# Shaping a minibinder against an arginine repressor

The starting design is a 63-residue, three-helix minibinder set against the arginine repressor from Actinomycetaceae, whose sequence here may represent a single domain.

Target sequence: MTAQERVQPATRAARHVLIAKILGERAVHSQGELRAHVLKEGFSVTQATLSRDLDELNAVKVRDSDGNQVYRIPDETELYNAAMGARAQLERWCPEVLVSAQRAENQLVLRTPPGAAHILAGGIDKAMLGGVLGCVAGDDTVLVVAESAERAETLREELLRLA

Starting design: HRSEEERERRRRRRAQIFREFAEELRRQFPDASEAEIFGGGYSLDELFAMYQAFVEQWEAENQ

A model of the two together, with the target as the first chain:
Amino acid sequence: MTAQERVQPATRAARHVLIAKILGERAVHSQGELRAHVLKEGFSVTQATLSRDLDELNAVKVRDSDGNQVYRIPDETELYNAAMGARAQLERWCPEVLVSAQRAENQLVLRTPPGAAHILAGGIDKAMLGGVLGCVAGDDTVLVVAESAERAETLREELLRLA
Amino acid sequence: HRSEEERERRRRRRAQIFREFAEELRRQFPDASEAEIFGGGYSLDELFAMYQAFVEQWEAENQ
Repeated sequence: MTAQERVQPATRAARHVLIAKILGERAVHSQGELRAHVLKEGFSVTQATLSRDLDELNAVKVRDSDGNQVYRIPDETELYNAAMGARAQLERWCPEVLVSAQRAENQLVLRTPPGAAHILAGGIDKAMLGGVLGCVAGDDTVLVVAESAERAETLREELLRLA
Repeated sequence: HRSEEERERRRRRRAQIFREFAEELRRQFPDASEAEIFGGGYSLDELFAMYQAFVEQWEAENQ
């Protein structure tokens, strides 16, 4: 008895494996192009699902030597190195620009000279610090949101130790 | 063991030097926003090298 072949619903794991394979084998310049390749392999996905898949895979768009943008998925070693690089940037810049760090609840308010908030926020966002949900930069202020008041306090101490 | 007052004075002094660096960059690029200069226009390595050069010049001029 032969079951009729049909397009299978893509599980998250199966889609991720396929996306990683496609991006590793060829230059993909847009999500529309990626969706076409995924469909050709028998998976039907919406553009919204694909966008979420790329976010979950930490996919980035990079420029090649000709200026064309292509999608790429960093491996675990590359992700670790990028986070360590961002932490090294925080270690380098905090002594130069961090004026103060004050906590309110699970929030941390960092003060800097005008312009420097962008530098610290970029480092914090990219460093993948455990227990940090994200941050927002103004001109001279960075608001960091942590998972808990305890984590905000330990982060405050960590940043001031660097400064 | 340095006092917290000494550490805070050091941070304020360093922040003032950065402030002067930032003003110099704004004078050089009067049409650029803060985000264009500090939020992605230069890599952090480039920006730090520029800052270090500024600090060396600043310290020589303010001895």

All structures and binding effects described here come from computational prediction, not from experiments.

On the binder's first helix, Arg11 and Arg14 hydrogen-bond to the target backbone, while Phe18 sits among target residues Trp93, Val97, Pro113, Ala116 and Ile119. The second helix brings Glu34 and Phe38 to the region of target Gly115, His118 and Asp139. The third lays Leu44, Asp45, Leu47, Phe48 and Tyr51 along the target's helical surface of Gln89, Arg92, Trp93 and Glu96.

Each candidate is made from, and compared with, the current lead, meaning the best design so far.

## 1. L47Q

Binder Leu47, on the third helix, rests against target Trp93. With glutamine in its place, predicted affinity falls, and the starting design remains the lead. Gln47 only grazes the indole ring, and a polar amide probably suits this hydrophobic spot less well than leucine.

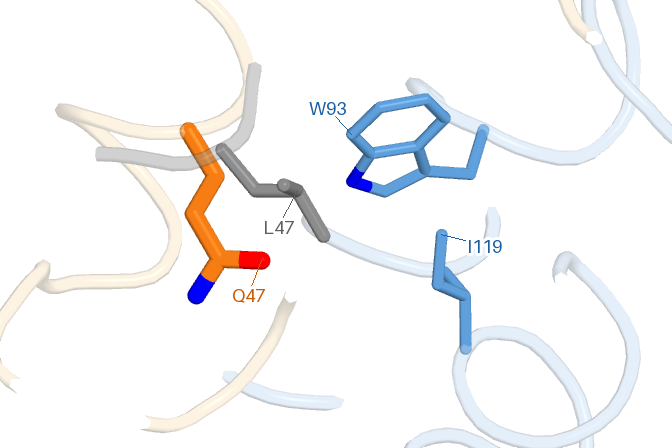
L47Q near target Trp93 and Ile119, with the old side chain in gray, the new one in orange and target residues in blue. In every panel, a dashed line is a polar contact in that particular model; a bond that most other predictions lack is treated as absent in the text.

## 2. R11Y

This mutation replaces binder Arg11, which hydrogen-bonds to the backbone of target Val99 and touches Ala163. It is predicted to be harmful and is dropped. Tyr11 keeps only the Ala163 contact, perhaps because its rigid ring cannot settle against Val99.

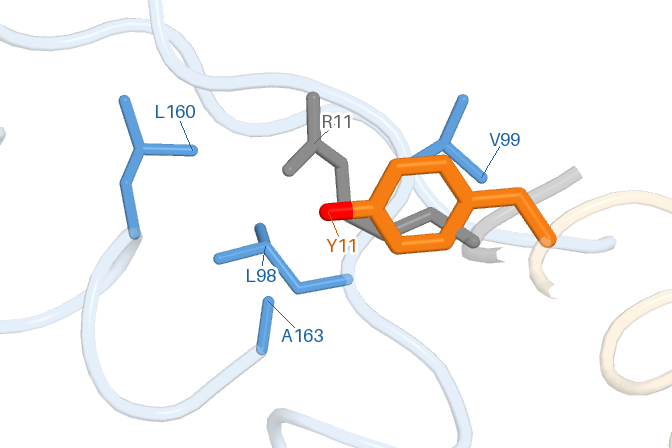
R11Y with target Leu98, Val99, Leu160 and Ala163.

## 3. F48Q

Binder Phe48 lies against target Arg92 and Trp93. Changing it to glutamine lowers predicted affinity, so phenylalanine stays. Gln48 reaches the same two residues, which suggests that the kind of contact matters: an aromatic ring offers a broader face to the flat guanidinium and indole groups.

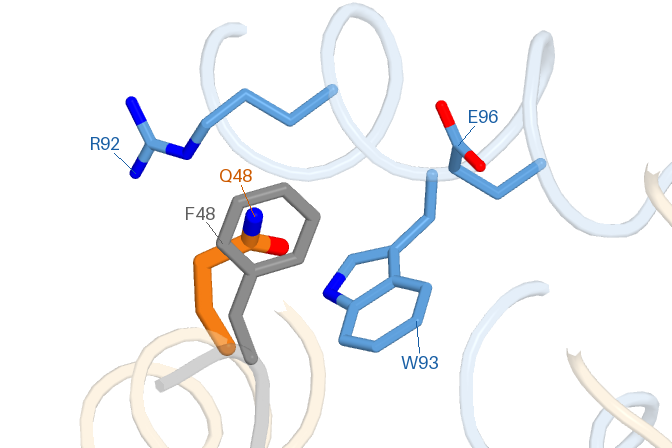
F48Q beside target Arg92, Trp93 and Glu96.

## 4. E34N

Binder Glu34, on the second helix, lies close to another negative side chain, Asp139 in a target loop. When it becomes asparagine, predicted affinity rises sharply, and this candidate becomes the current lead.

Asn34 hydrogen-bonds to Asp139 and fits against both it and target Gly115, while binder Phe38 gains contact with target Ile119. The likely explanation is twofold: the neutral amide removes a charge repulsion and donates a hydrogen bond to the same carboxylate.

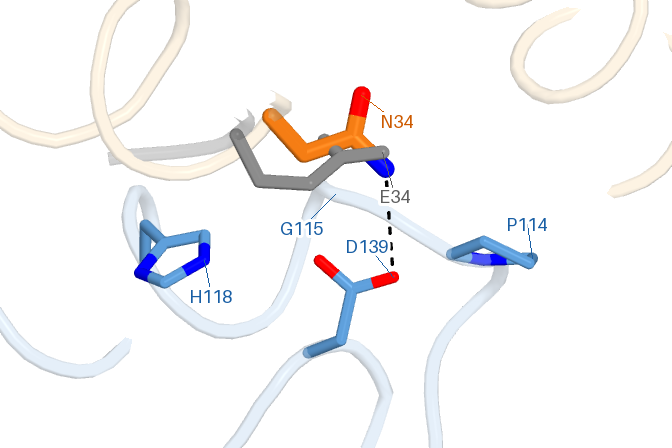
E34N among target Pro114, Gly115, His118 and Asp139.

## 5. N34Q, F38W and L44E

These mutations alter binder Asn34, the partner of target Asp139; Phe38, which covers target Gly115, His118 and Ile119; and Leu44, which meets target Gln89 and Ile119. Together they are predicted to be very damaging, and none is kept.

Gln34 scarcely reaches its neighbors, Trp38 loses Gly115, and Glu44 loses Ile119. Binder Asp45 also gives up its hydrogen bond to Gln89. Both polar pairing and hydrophobic packing seem to suffer, but no single mutation can be blamed.

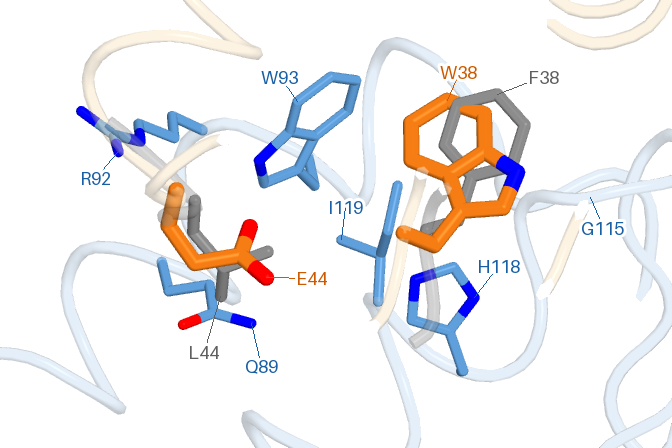
L44E and F38W with target Gln89, Arg92, Trp93, Gly115, His118 and Ile119.

## 6. R7K

Binder Arg7, on the first helix, has no lasting contact with the target. Lysine here is predicted to be harmless but brings no gain, so the lead stands. Lys7 likewise stays clear of the target and preserves the charge, which probably explains the result.

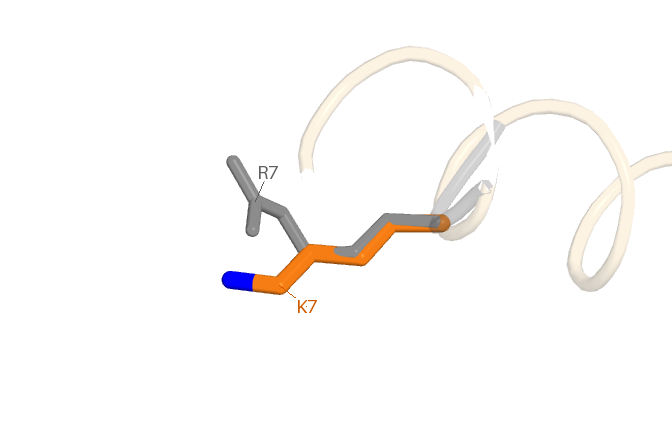
R7K, with no target residue close enough to be drawn.

## 7. H1S, D31G and F48W

Binder His1 and Asp31 are loop residues without steady target contacts, whereas Phe48 leans on target Arg92 and Trp93. The three mutations are predicted to be advantageous as a set, and all pass into the new lead.

Trp48 keeps both neighbors and extends to target Glu96, although the backbone of binder Leu44 loses a hydrogen bond to Arg92. Ser1 and Gly31 remain off the interface. The larger ring is a plausible source of the gain, but it is not tested apart from the loop mutations.

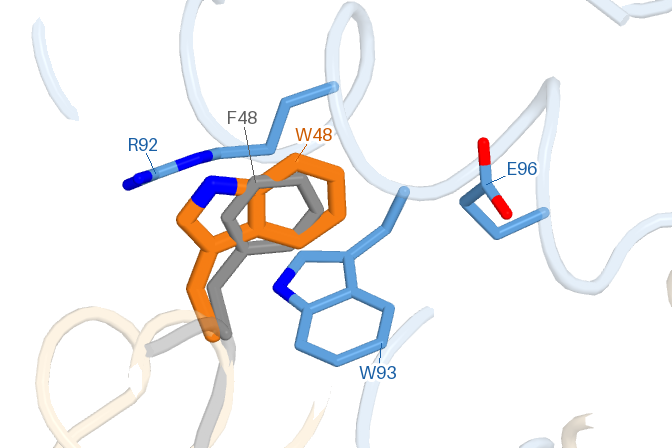
F48W beside target Arg92, Trp93 and Glu96.

## 8. L44V, Q52M and V55A

On the binder's third helix, Leu44 touches target Gln89 and Ile119, while Gln52 and Val55 have no regular target partners. Predicted affinity falls steeply when all three change, and the lead is retained. The candidate cannot be placed reliably on the target, so contacts offer no explanation.

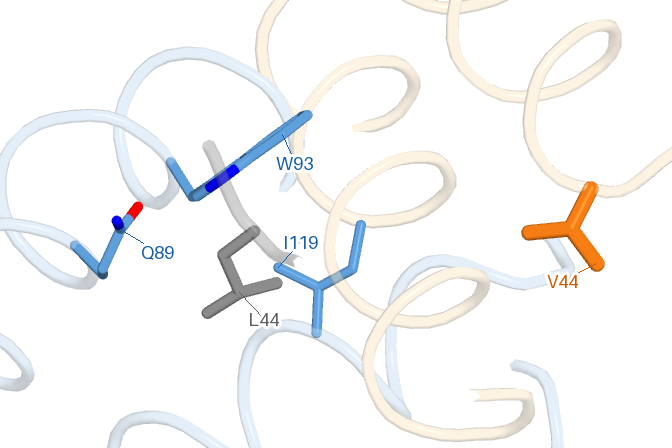
L44V, overlaid on the earlier design's pose, with target Gln89, Trp93 and Ile119.

## 9. A15K, N34Q and L44Y

In the current lead, Ala15 touches target Pro113, Asn34 bonds to target Asp139, and Leu44 contacts target Gln89 and Ile119. This combination of replacements is predicted to be harmful and is set aside.

Lys15 spreads along target Glu96 to Val99 and hydrogen-bonds to the backbone of Pro95 and Leu98. Gln34 bonds to the backbone of target Gly115 instead of Asp139, and Tyr44 trades Ile119 for target Trp93. The lost interactions may outweigh the new ones, since added contacts need not make a better interface.

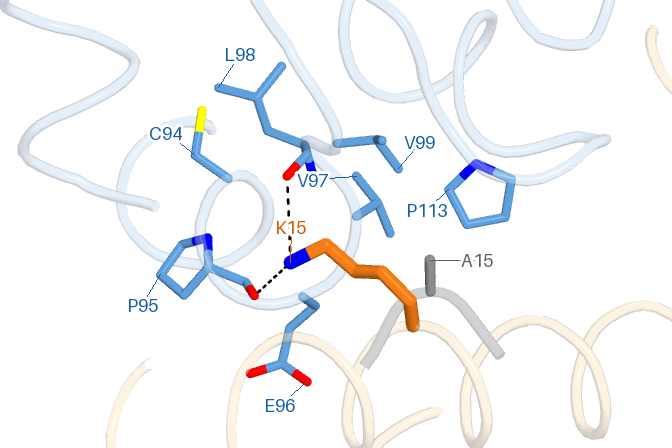
A15K along target Cys94 to Val99, with Pro113.

## 10. R11W, L44I and L47A

Binder Arg11 engages target Val99 and Ala163. Leu44 and Leu47 share target Ile119 and also touch target Gln89 and Trp93, respectively. Mutating all three brings a large fall in predicted affinity, and the candidate is discarded.

Trp11 touches Val99 without a hydrogen bond, Ile44 adds Trp93, and Ala47 loses Ile119 and hardly reaches Trp93. The salt bridge from binder Asp45 to target Arg92 also disappears. Shortening residue 47 may leave a gap in the hydrophobic packing, though its share of the loss is unknown.

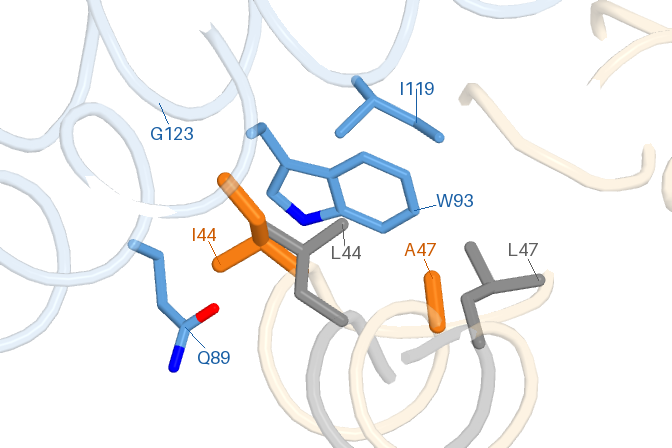
L44I and L47A with target Gln89, Trp93, Ile119 and Gly123.

## 11. L44V

Here binder Leu44, next to target Gln89 and Ile119, becomes valine with no other mutation. The change is predicted to be tolerated, with no advantage, so leucine stays.

Val44 touches only Gln89. Binder Arg14 loses its hydrogen bond to target Pro95, and binder Leu47 its contact with target Trp93, at no evident cost. The fall in candidate 8 therefore seems to involve Q52M, V55A or their interplay with valine.

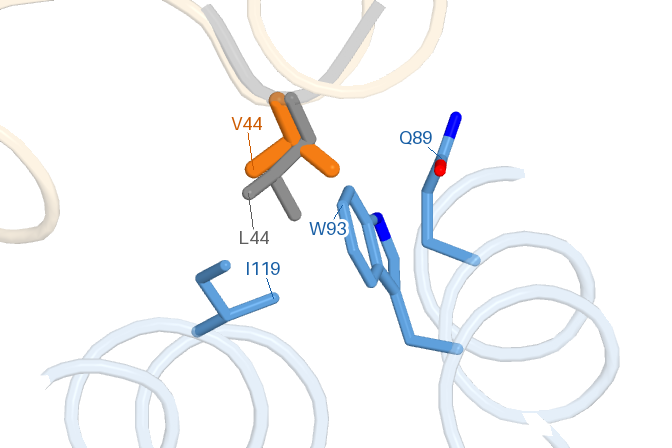
L44V near target Gln89, Trp93 and Ile119.

## 12. R10N, N34K and L44I

Binder Arg10 brushes target Pro95 and Ala163, Asn34 fits against target Gly115 and Asp139, and Leu44 meets target Gln89 and Ile119. The triple mutation is predicted to be severely damaging, leaving the lead in place.

Asn10 has no steady contact, and Ile44 keeps leucine's neighbors. Lys34 forms a salt bridge with Asp139 but lacks asparagine's close packing, and binder Phe38 and Leu47 both lose Ile119. Charge pairing may be unable to make up for a poorer fit, although the separate effects are unresolved.

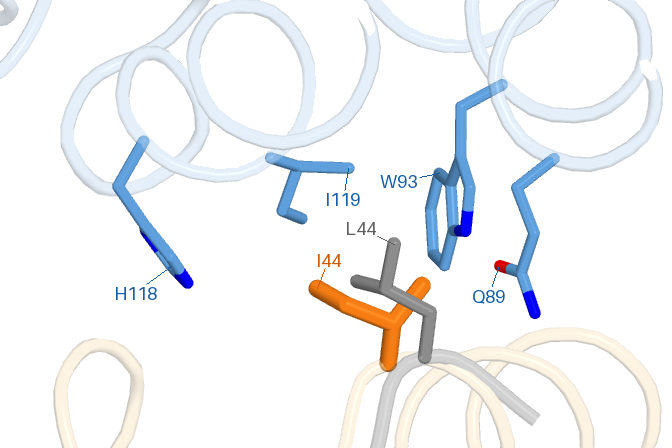
L44I with target Gln89, Trp93, His118 and Ile119.

## 13. F38L

Binder Phe38 spans target Gly115, His118 and Ile119. Predicted affinity falls with leucine, so the ring is kept. Leu38 reaches only Gly115, and binder Arg14 loses its bond to the target backbone. Leucine is probably too small to stretch from the target's loop onto the adjoining helix.

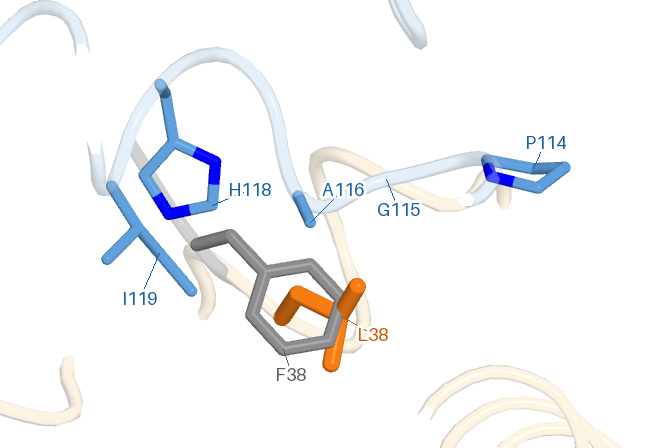
F38L among target Pro114, Gly115, Ala116, His118 and Ile119.

## 14. A15S, L44M and D45K

Binder Ala15 touches target Pro113, and Leu44 touches target Gln89 and Ile119. Binder Asp45 hydrogen-bonds to Gln89 and forms a salt bridge with target Arg92. With all three replaced, predicted affinity is about level, and the lead is unchanged.

Ser15 and Lys45 make only glancing contacts, while Met44 lies across target Gln89, Trp93 and Gly123. The flexible methionine may offset the loss of aspartate's polar interactions, but this candidate cannot establish that.

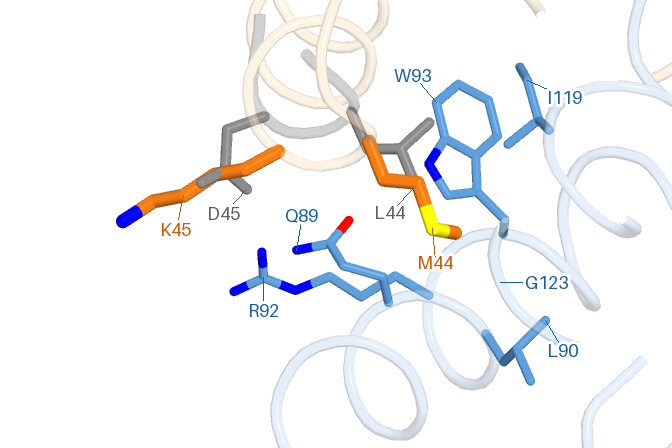
L44M and D45K with target Gln89, Arg92, Trp93, Ile119 and Gly123.

## 15. R11I

Binder Arg11 bonds to the backbone of target Val99 and rests against Val99 and Ala163. Isoleucine is predicted to be harmless here, though it does not displace the lead.

Ile11 retains the Val99 packing, while binder Phe18 and Arg19 pick up target Gly115 and Pro114, respectively. The hydrogen bond thus appears dispensable. Contact with Val99, which tyrosine lacked in the earlier design, may matter more.

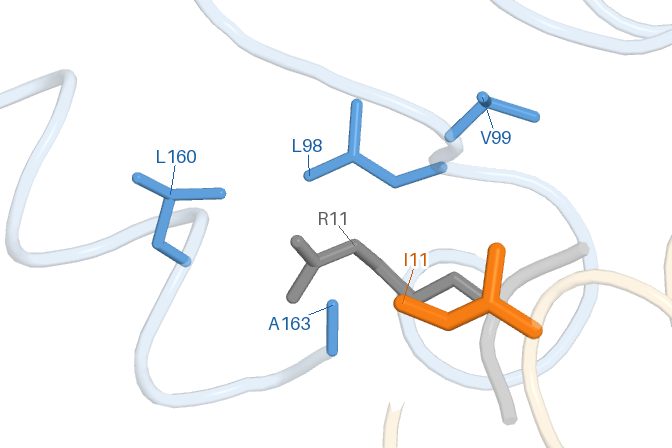
R11I with target Leu98, Val99, Leu160 and Ala163.

## 16. A15E, F18L and L44Q

Binder Phe18 nestles among target Trp93, Val97, Pro113, Ala116 and Ile119, with binder Ala15 also touching Pro113 and Leu44 touching Ile119 and target Gln89. These mutations send predicted affinity far down and are not carried forward.

Leu18 and Glu15 touch only Pro113, and Gln44 exchanges Ile119 for a hydrogen bond to Trp93. An underfilled hydrophobic pocket is a likely contributor, though the two polar replacements may also play a part.

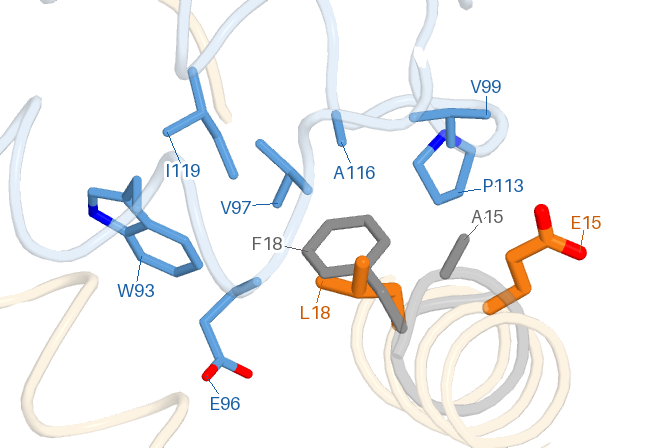
F18L and A15E with target Trp93, Val97, Pro113, Ala116 and Ile119.

## 17. R14Y

Binder Arg14 hydrogen-bonds to the backbone of target Pro95 and lies against Pro95 and Glu96. Tyrosine is predicted to be harmful, so arginine remains. Tyr14 contacts only Glu96. Because candidate 11 tolerates losing the hydrogen bond, the cost may lie in the lost Pro95 packing or the missing positive charge beside Glu96.

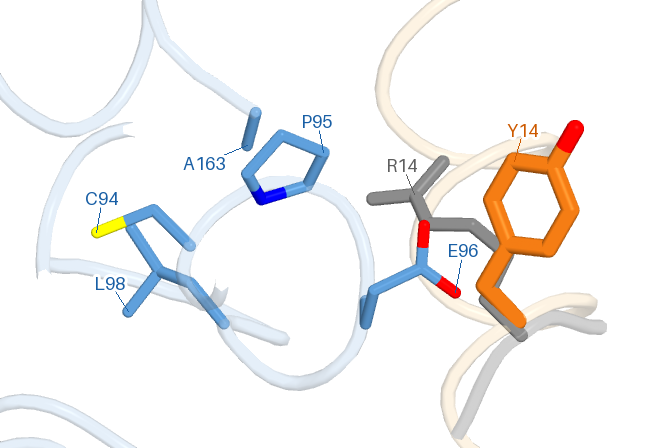
R14Y near target Cys94, Pro95, Glu96, Leu98 and Ala163.

## 18. D45L

Binder Asp45 pairs with target Gln89 and Arg92 through its carboxylate. With leucine, predicted affinity falls, and the lead holds. Leu45 merely skims both residues and can form neither the hydrogen bond nor the salt bridge. Those losses probably account for the fall, and in candidate 14 the accompanying mutations may have compensated for them.

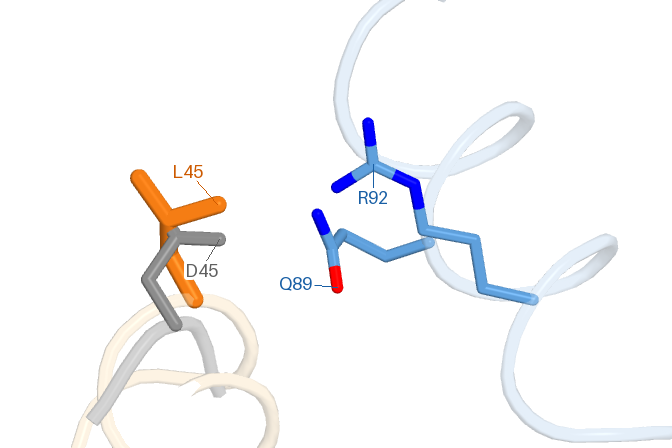
D45L beside target Gln89 and Arg92.

## The resulting design

The best design overall is candidate 7, which carries H1S, D31G, E34N and F48W. Its predicted affinity is far above that of the starting design, and its interface is modelled with confidence.

Final sequence: SRSEEERERRRRRRAQIFREFAEELRRQFPGASNAEIFGGGYSLDELWAMYQAFVEQWEAENQ

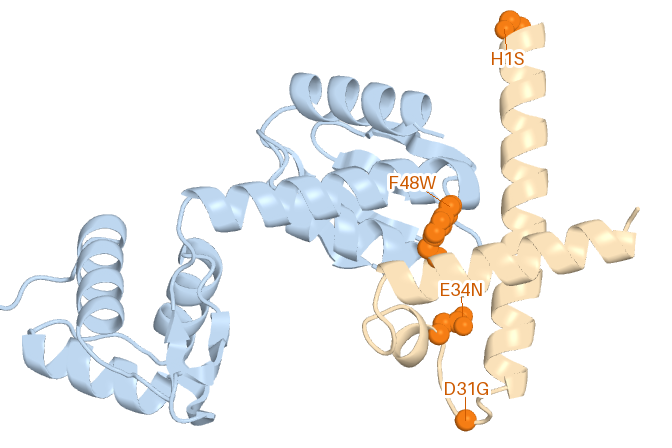
The whole final complex, with the target in pale blue, the binder in pale orange and side chains that differ from the start as orange spheres.

## What this target wants from a binder

The predictions favor a hydrophobic center around target Trp93 and Ile119, supplied by binder Phe18, Phe38 and Leu47. Beside it they favor a broad aromatic residue at position 48, tryptophan in the best design. Binder Tyr51 also touches Trp93 and hydrogen-bonds to target Glu96, but is never varied.

Around that center, the clearest predicted preference is for asparagine at binder position 34, a short, neutral donor for target Asp139. Arginine is favored at 14, beside target Pro95 and Glu96, and aspartate at 45, facing target Gln89 and Arg92. Position 11 accepts arginine or isoleucine, and position 44 leucine or valine.

The predictions disfavor a negative charge next to Asp139, glutamine at 47 or 48, leucine at 38 or 45, and tyrosine at 11 or 14. Glutamine or lysine at 34 and smaller side chains at 18 or 47 also warrant caution, although that evidence comes only from combined mutations.